# Reading a minibinder interface on a DUF5678 protein

A tryptophan on one of the target's helices lies against several side chains of an 82-residue minibinder. The target is a DUF5678 domain-containing protein from a Caldilineaceae bacterium. All structures and outcomes here are model predictions, not measurements.

Target sequence: MAQTQIKEKLNVLIDSLPTEQAELVLDFAILLRQRQAQAVDPNQTAIEANPWETALADAETYWFQLSEATRSQYKGKTVAILHDQILDSDVELAALRERVTRAYPDQPVLYLPADAEQLPPLFVRGPRFQ

Starting binder: PSMEEIVREIARQMVEMARSNPEFPNSGKIIFEIDGREYHVLYVIIGETMRFVVRDDGELVADAAAELYPEELVLESKVKER

Predicted starting complex, target first:
């Protein structure tokens, strides 16, 4: 398929999306371009990027692009996700963490409550400086 | 306070939370409010090391690693001063 035809199809698709979803498509395209640049780098073993940060971002994106029907299968559980794969789930985070850490040592696994509408941030008030 | 001081305090609090709370997730997002400013932290625990990045208004200002078990904080960080 010629690049011009691809651009035309993308324009039609994006025009049919709500703005928030169109922004997600743009973010994904930017991410793909960044990954392509790293993949063709002649010194591929000297990457200074944060692979763990990318892995967590990929896992988050993968989870929330799933249908609600799919996510509802895990209702009441925490899910463990690596890149674009659900590794395991459990109602008890401690049990899930023990199994996943044993099976996937040293991997940047995302843990996420399946019922959450977004990755929930913890809010912490730090000390005052002078 | 310097960005180095802010990152050190963030690391100290995150290590303490991870050590004191068995329910502390191995990965996640934390928003620290320090002197009225919000610092957005993404972290992961890999082995006995916590890796984290700090963003201020969307800009990456720190990339750091802290050890979980030493009683004194062991922190290595690259900090962008501004």
């Amino acid at each position: 398929m010629a690049q011009t035809q691809i651009k035309e199809k993308l324009n039609v698709l994006i025009d049919s999306l709500p703005t928030e979803q169109a922004e997600l498509v743009l973010d994904f395209a930017i991410l793909l371009r960044q990954r392509q640049a790293q993949a063709v780098d002649p010194n591929q073993t000297a990457i200074e990027a944060n692979p763990w940060e990318t892995a967590l971002a990929d896992a988050e994106t993968y989870w929330f692009q799933l249908s609600e029907a799919t996510r509802s299968q895990y209702k009441g559980k925490t899910v463990a996700i690596l890149h674009d794969q659900i590794l395991d789930s459990d109602v008890e985070l401690a049990a899930l963490r023990e199994r996943v850490t044993r099976a996937y040592p040293d991997q940047p696994v995302l843990y996420l409550p399946a019922d959450a509408e977004q990755l929930p941030p913890l809010f912490v008030r730090g000390p005052r400086f002078q | 306070p310097s960005m180095e001081e802010i990152v050190r305090e963030i690391a100290r609090q995150m290590v303490e939370m991870a050590r004191s709370n068995p329910e502390f997730p191995n990965s996640g997002k934390i928003i620290f409010e320090i002197d009225g400013r919000e610092y957005h932290v993404l972290y992961v625990i890999i082995g006995e090391t916590m890796r984290f990045v700090v963003r201020d208004d969307g800009e990456l200002v720190a990339d750091a690693a802290a050890e979980l078990y030493p009683e004194e904080l062991v922190l290595e960080s690259k900090v962008k001063e501004r």

Binder Leu42, Val44, Arg51 and Val53 surround that tryptophan, Trp52, while the binder's first strand pairs with target Leu122, Val124 and Gly126. Each variant mutates the reference, the best binder so far, and is compared with it.

## 1. V44M/G47K/D63H

How does V44M/G47K/D63H compare with the starting binder?

Prediction: Predicted affinity decreases sharply. In the reference, Val44 meets target Trp52 and Pro108, Gly47 grazes target Asp106, and Asp63 hydrogen-bonds to target Asn50. The variant cannot be placed reliably, and no single mutation can be blamed.

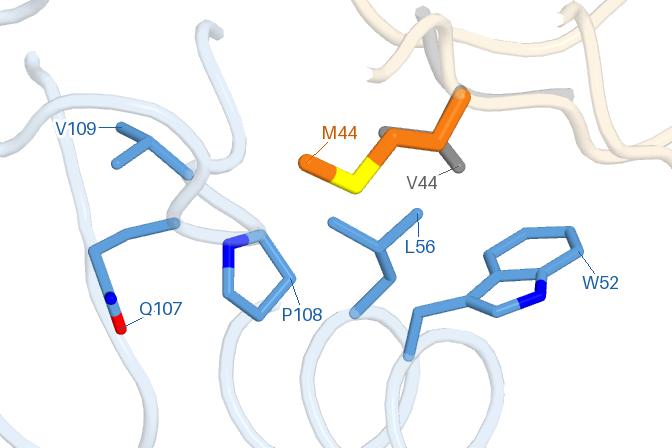
V44M, with the old side chain gray and the new orange, near target Trp52, Leu56 and Pro108 in blue. Only one of the repeated predictions is pictured each time, with dashes for its possible hydrogen bonds; a bond that most other predictions lack is treated as absent in the text.

## 2. S27L/G47Y

What follows from S27L/G47Y?

Prediction: A large predicted loss, with no dependable binding geometry. Ser27, on the first strand, contacts target Leu56 and hydrogen-bonds to the backbone of target Val109 and Tyr111. Leucine has no hydroxyl for such bonds, though tyrosine replacing a loop glycine may also hurt.

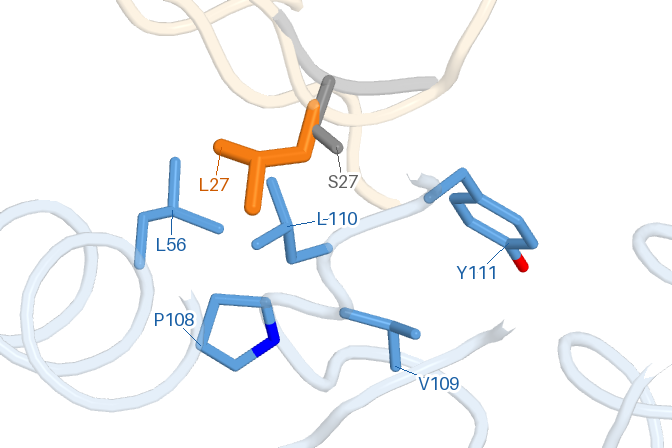
S27L laid onto the earlier pose, near target Leu56, Val109 and Tyr111.

## 3. I34S/M50L/D63N

How does I34S/M50L/D63N fare?

Prediction: Predicted affinity increases, making this the reference. Position 34 trades packing against target Phe129 for a hydrogen bond to target Pro127's backbone, plausibly suiting a small polar side chain. Asn63 keeps the bond to target Asn50, and position 50 still lacks steady contact. Credit cannot be divided among the three.

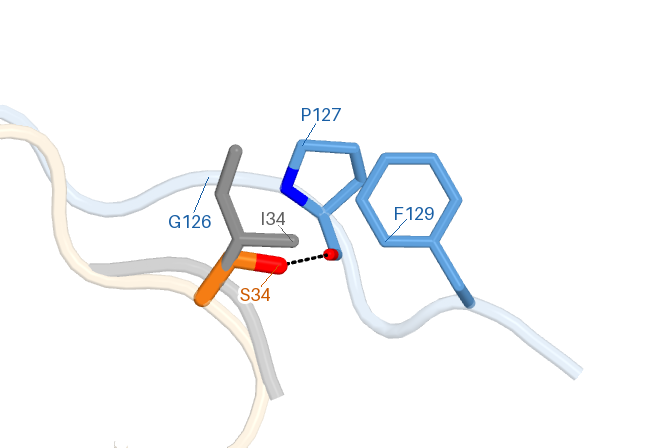
I34S beside target Gly126, Pro127 and Phe129.

## 4. M17E/F32M

What does M17E/F32M do?

Prediction: The predicted loss is large. Helical Met17 covers target Leu122 and Val124, whereas Glu17 holds neither. Phe32 rests on target Val124 and Gly126, but Met32 makes only glancing contacts. This nonpolar strand surface probably needs hydrophobic cover.

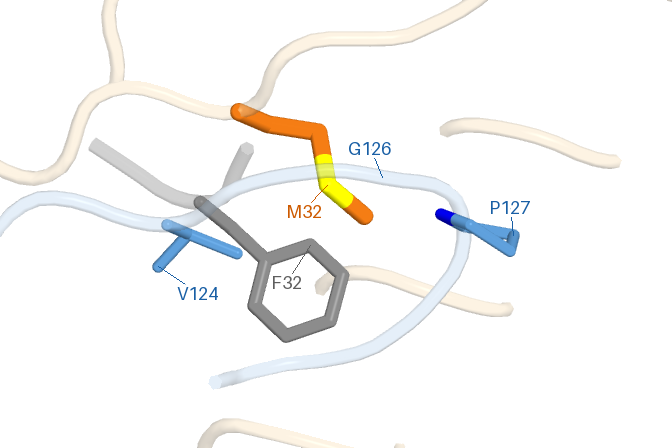
F32M beside target Val124, Gly126 and Pro127.

## 5. E9K/S27V

Where does E9K/S27V lead?

Prediction: Modelled affinity decreases steeply, leaving the pose uncertain. Glu9 lies against target Pro127 and Phe129 in the reference. Its charge reversal may matter, and valine, like leucine, removes the Ser27 hydroxyl beside the target backbone.

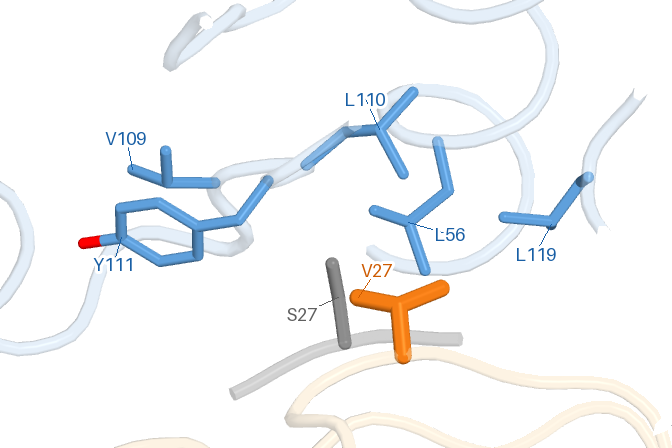
S27V near target Leu56, Val109 and Tyr111.

## 6. K29P/A66V

What is expected of K29P/A66V?

Prediction: A large predicted loss. Pro29 keeps the backbone pairing with target Leu122 but gives up lysine's salt bridge to target Glu60. Binder Ser27 also loses its bond to target Val109, so proline may distort the strand. Position 66 has no steady contact either way.

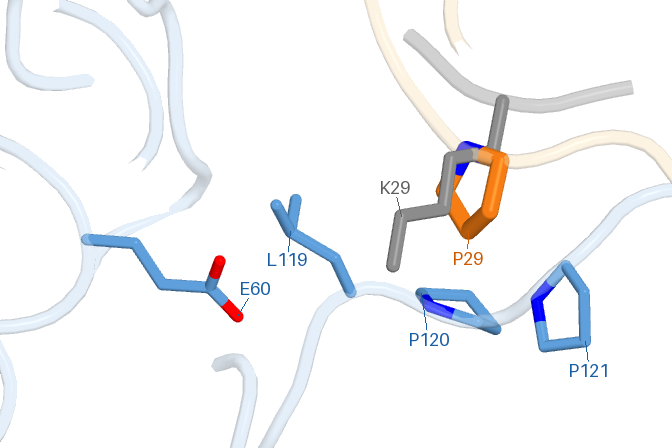
K29P with target Glu60, Leu119, Pro120 and Pro121.

## 7. Q13S/L42S/N63Q

How does the binder respond to Q13S/L42S/N63Q?

Prediction: Computed affinity decreases greatly. Leu42 sits against target Trp52, Glu53 and Leu56, whereas serine only brushes the first two, probably leaving a gap. Position 13 stays marginal. Gln63 retains the bond to target Asn50 and adds contact with target Ile47, without rescuing the variant.

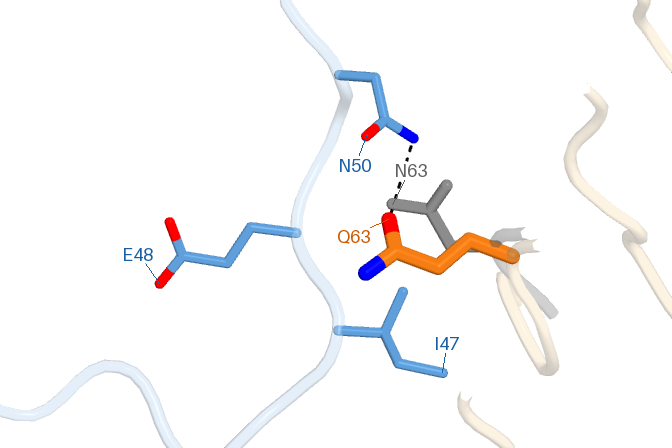
N63Q beside target Ile47, Glu48 and Asn50.

## 8. I6V/E9A/S27G

What happens with I6V/E9A/S27G?

Prediction: Predicted affinity decreases. Val6 and Ala9 preserve their contacts with the target's tail, but Gly27 loses the hydrogen bonds to target Val109 and Tyr111. The missing hydroxyl is the likeliest cause.

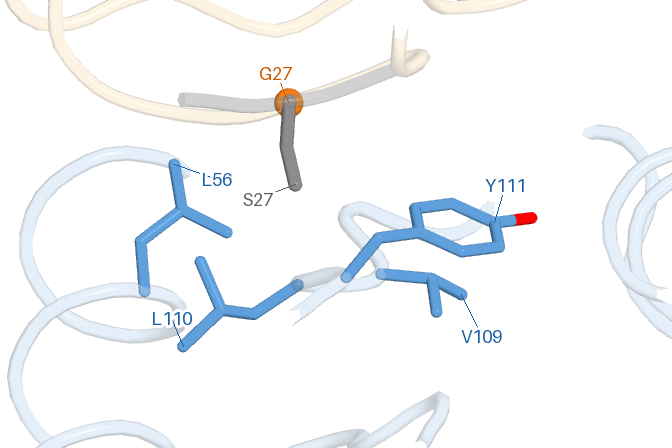
S27G near target Leu56, Val109 and Tyr111.

## 9. Q13F/V44M/V53H

How does Q13F/V44M/V53H compare?

Prediction: A large predicted loss, despite new contacts. Met44 keeps valine's partners, and His53 adds a hydrogen bond to target Glu53. Phe13 settles on target Leu122 and Val124 while binder Met17 loses both, suggesting that the ring displaces a useful neighbour.

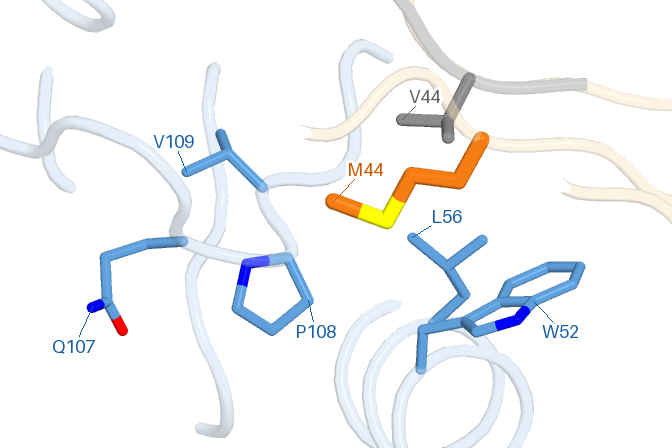
V44M with target Trp52, Leu56 and Pro108.

## 10. K29R/S34F/D35G

What comes of K29R/S34F/D35G?

Prediction: Expected affinity decreases. Arg29 reproduces lysine's contacts, including the salt bridge to target Glu60. Phe34 exchanges serine's hydrogen bond for packing along the target's tail, and Gly35 loses aspartate's faint contact there. These two seem likelier causes.

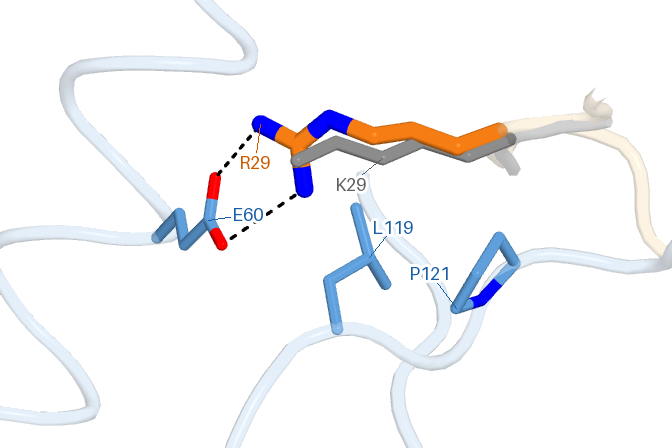
K29R with target Glu60, Leu119 and Pro121.

## 11. E5D/I30Y/R51Q

What is the effect of E5D/I30Y/R51Q?

Prediction: Predicted affinity decreases sharply. Ile30 fits against target Leu122 and Val124, while Tyr30 merely skims the former, perhaps being too bulky. Binder Phe32 also loses target Val124. Gln51 stays on target Trp52 and adds a hydrogen bond, and position 5 remains peripheral.

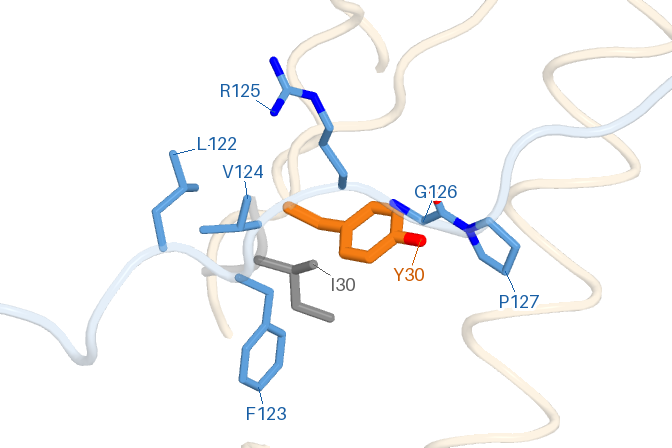
I30Y near target Leu122, Phe123 and Val124.

## 12. E9A/S77M

How does E9A/S77M turn out?

Prediction: A predicted gain, and both mutations carry forward. Ala9 keeps contact with target Pro127 but releases target Phe129, while position 77 has no steady partner before or after. The contacts do not explain the improvement.

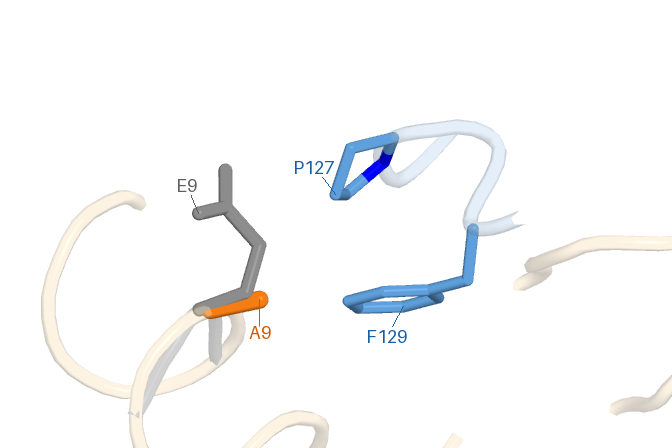
E9A near target Pro127 and Phe129, with the old binder laid onto the new pose.

## 13. R51I/L60H

What does R51I/L60H bring?

Prediction: The result is a large predicted loss. Ile51 keeps arginine's contact with target Trp52 and adds target Phe28. His60, however, loses leucine's packing against target Ile47. That hydrophobic contact may matter, as may the charge of Arg51.

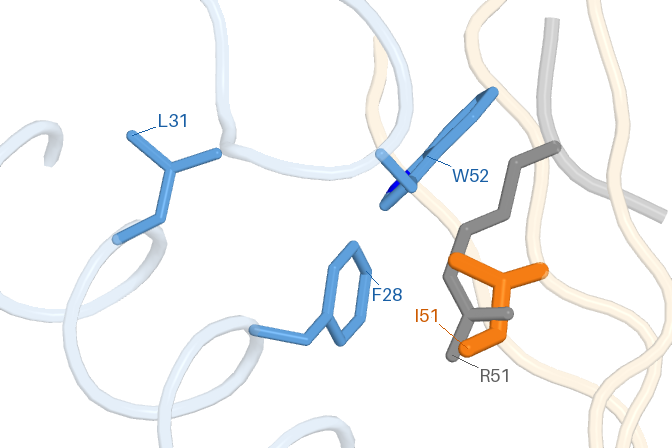
R51I with target Phe28, Leu31 and Trp52.

## 14. M3L/M14A/A66V

How does M3L/M14A/A66V fare?

Prediction: Predicted affinity is essentially unchanged, so the reference stays. None of these positions steadily touches the target, before or after. Elsewhere, packing on target Leu122 and Val124 grows while some polar contacts disappear, possibly cancelling out.

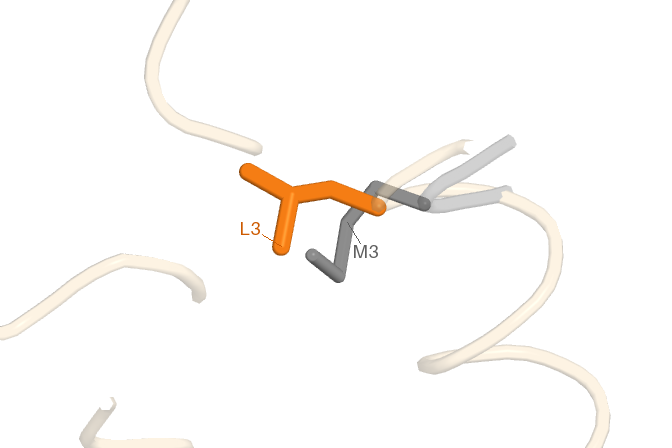
M3L, with no target residue close enough to draw.

## 15. M3L/M14A

What about M3L/M14A alone?

Prediction: Modelled affinity increases, giving a new reference. Both helix positions still lack steady target contact, so the effect is presumably indirect. Binder Asn21 gains a backbone hydrogen bond to target Arg97 and binder Phe24 reaches target Leu122, though the salt bridge to target Glu60 is among the contacts lost. Comparison with variant 14 isolates A66V as unfavorable here.

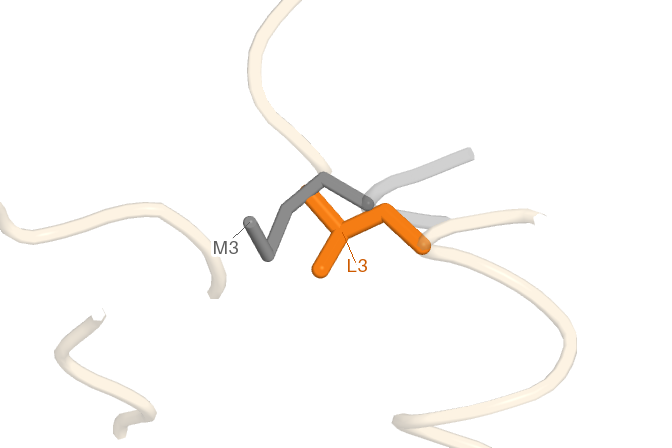
M3L, with no target residue within drawing range.

## 16. S34D/V44R

What results from S34D/V44R?

Prediction: A large predicted loss, with no reliable pose. Ser34 only grazes the target's tail in the reference, whereas Val44 nestles among target Trp52, Leu56 and Pro108. A long, charged arginine probably fits that nonpolar patch poorly, although Asp34 may contribute.

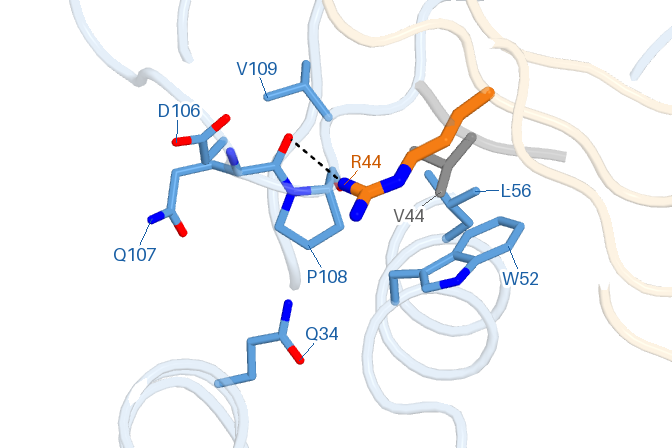
V44R near target Trp52, Leu56, Asp106 and Pro108.

## The resulting design

Variant 15 is the overall best, carrying M3L/E9A/M14A/I34S/M50L/D63N/S77M for a large predicted gain over the start.

Final binder: PSLEEIVRAIARQAVEMARSNPEFPNSGKIIFESDGREYHVLYVIIGETLRFVVRDDGELVANAAAELYPEELVLEMKVKER

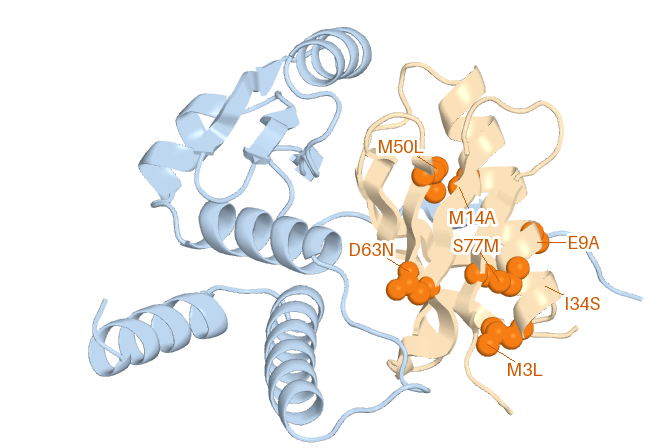
The final complex, with the target pale blue, the binder pale orange and side chains that differ from the start as orange spheres.

## What this target wants

The predictions favor a binder strand, running from Lys29 to Glu33, that pairs with the target backbone, while hydrophobic Met17, Ile30 and Phe32 cover the surface around target Val124. They also favor serine at binder position 27, small and able to hydrogen-bond to target Val109 and Tyr111.

Around target Trp52, the favored binder has aliphatic Leu42, Val44 and Val53 alongside Arg51. Nearby, its Leu60 meets target Ile47 and its Asn63 bonds to target Asn50.

Because mutations come in groups, individual lessons are inferences. The predictions argue against charge at binder positions 17 and 44, extra bulk at 13, 30 and 44, proline at 29, valine at 66, and replacing Ser27 or shrinking Leu42. The predicted gains come from changes at the rim or away from the interface, with the central side chains left in place.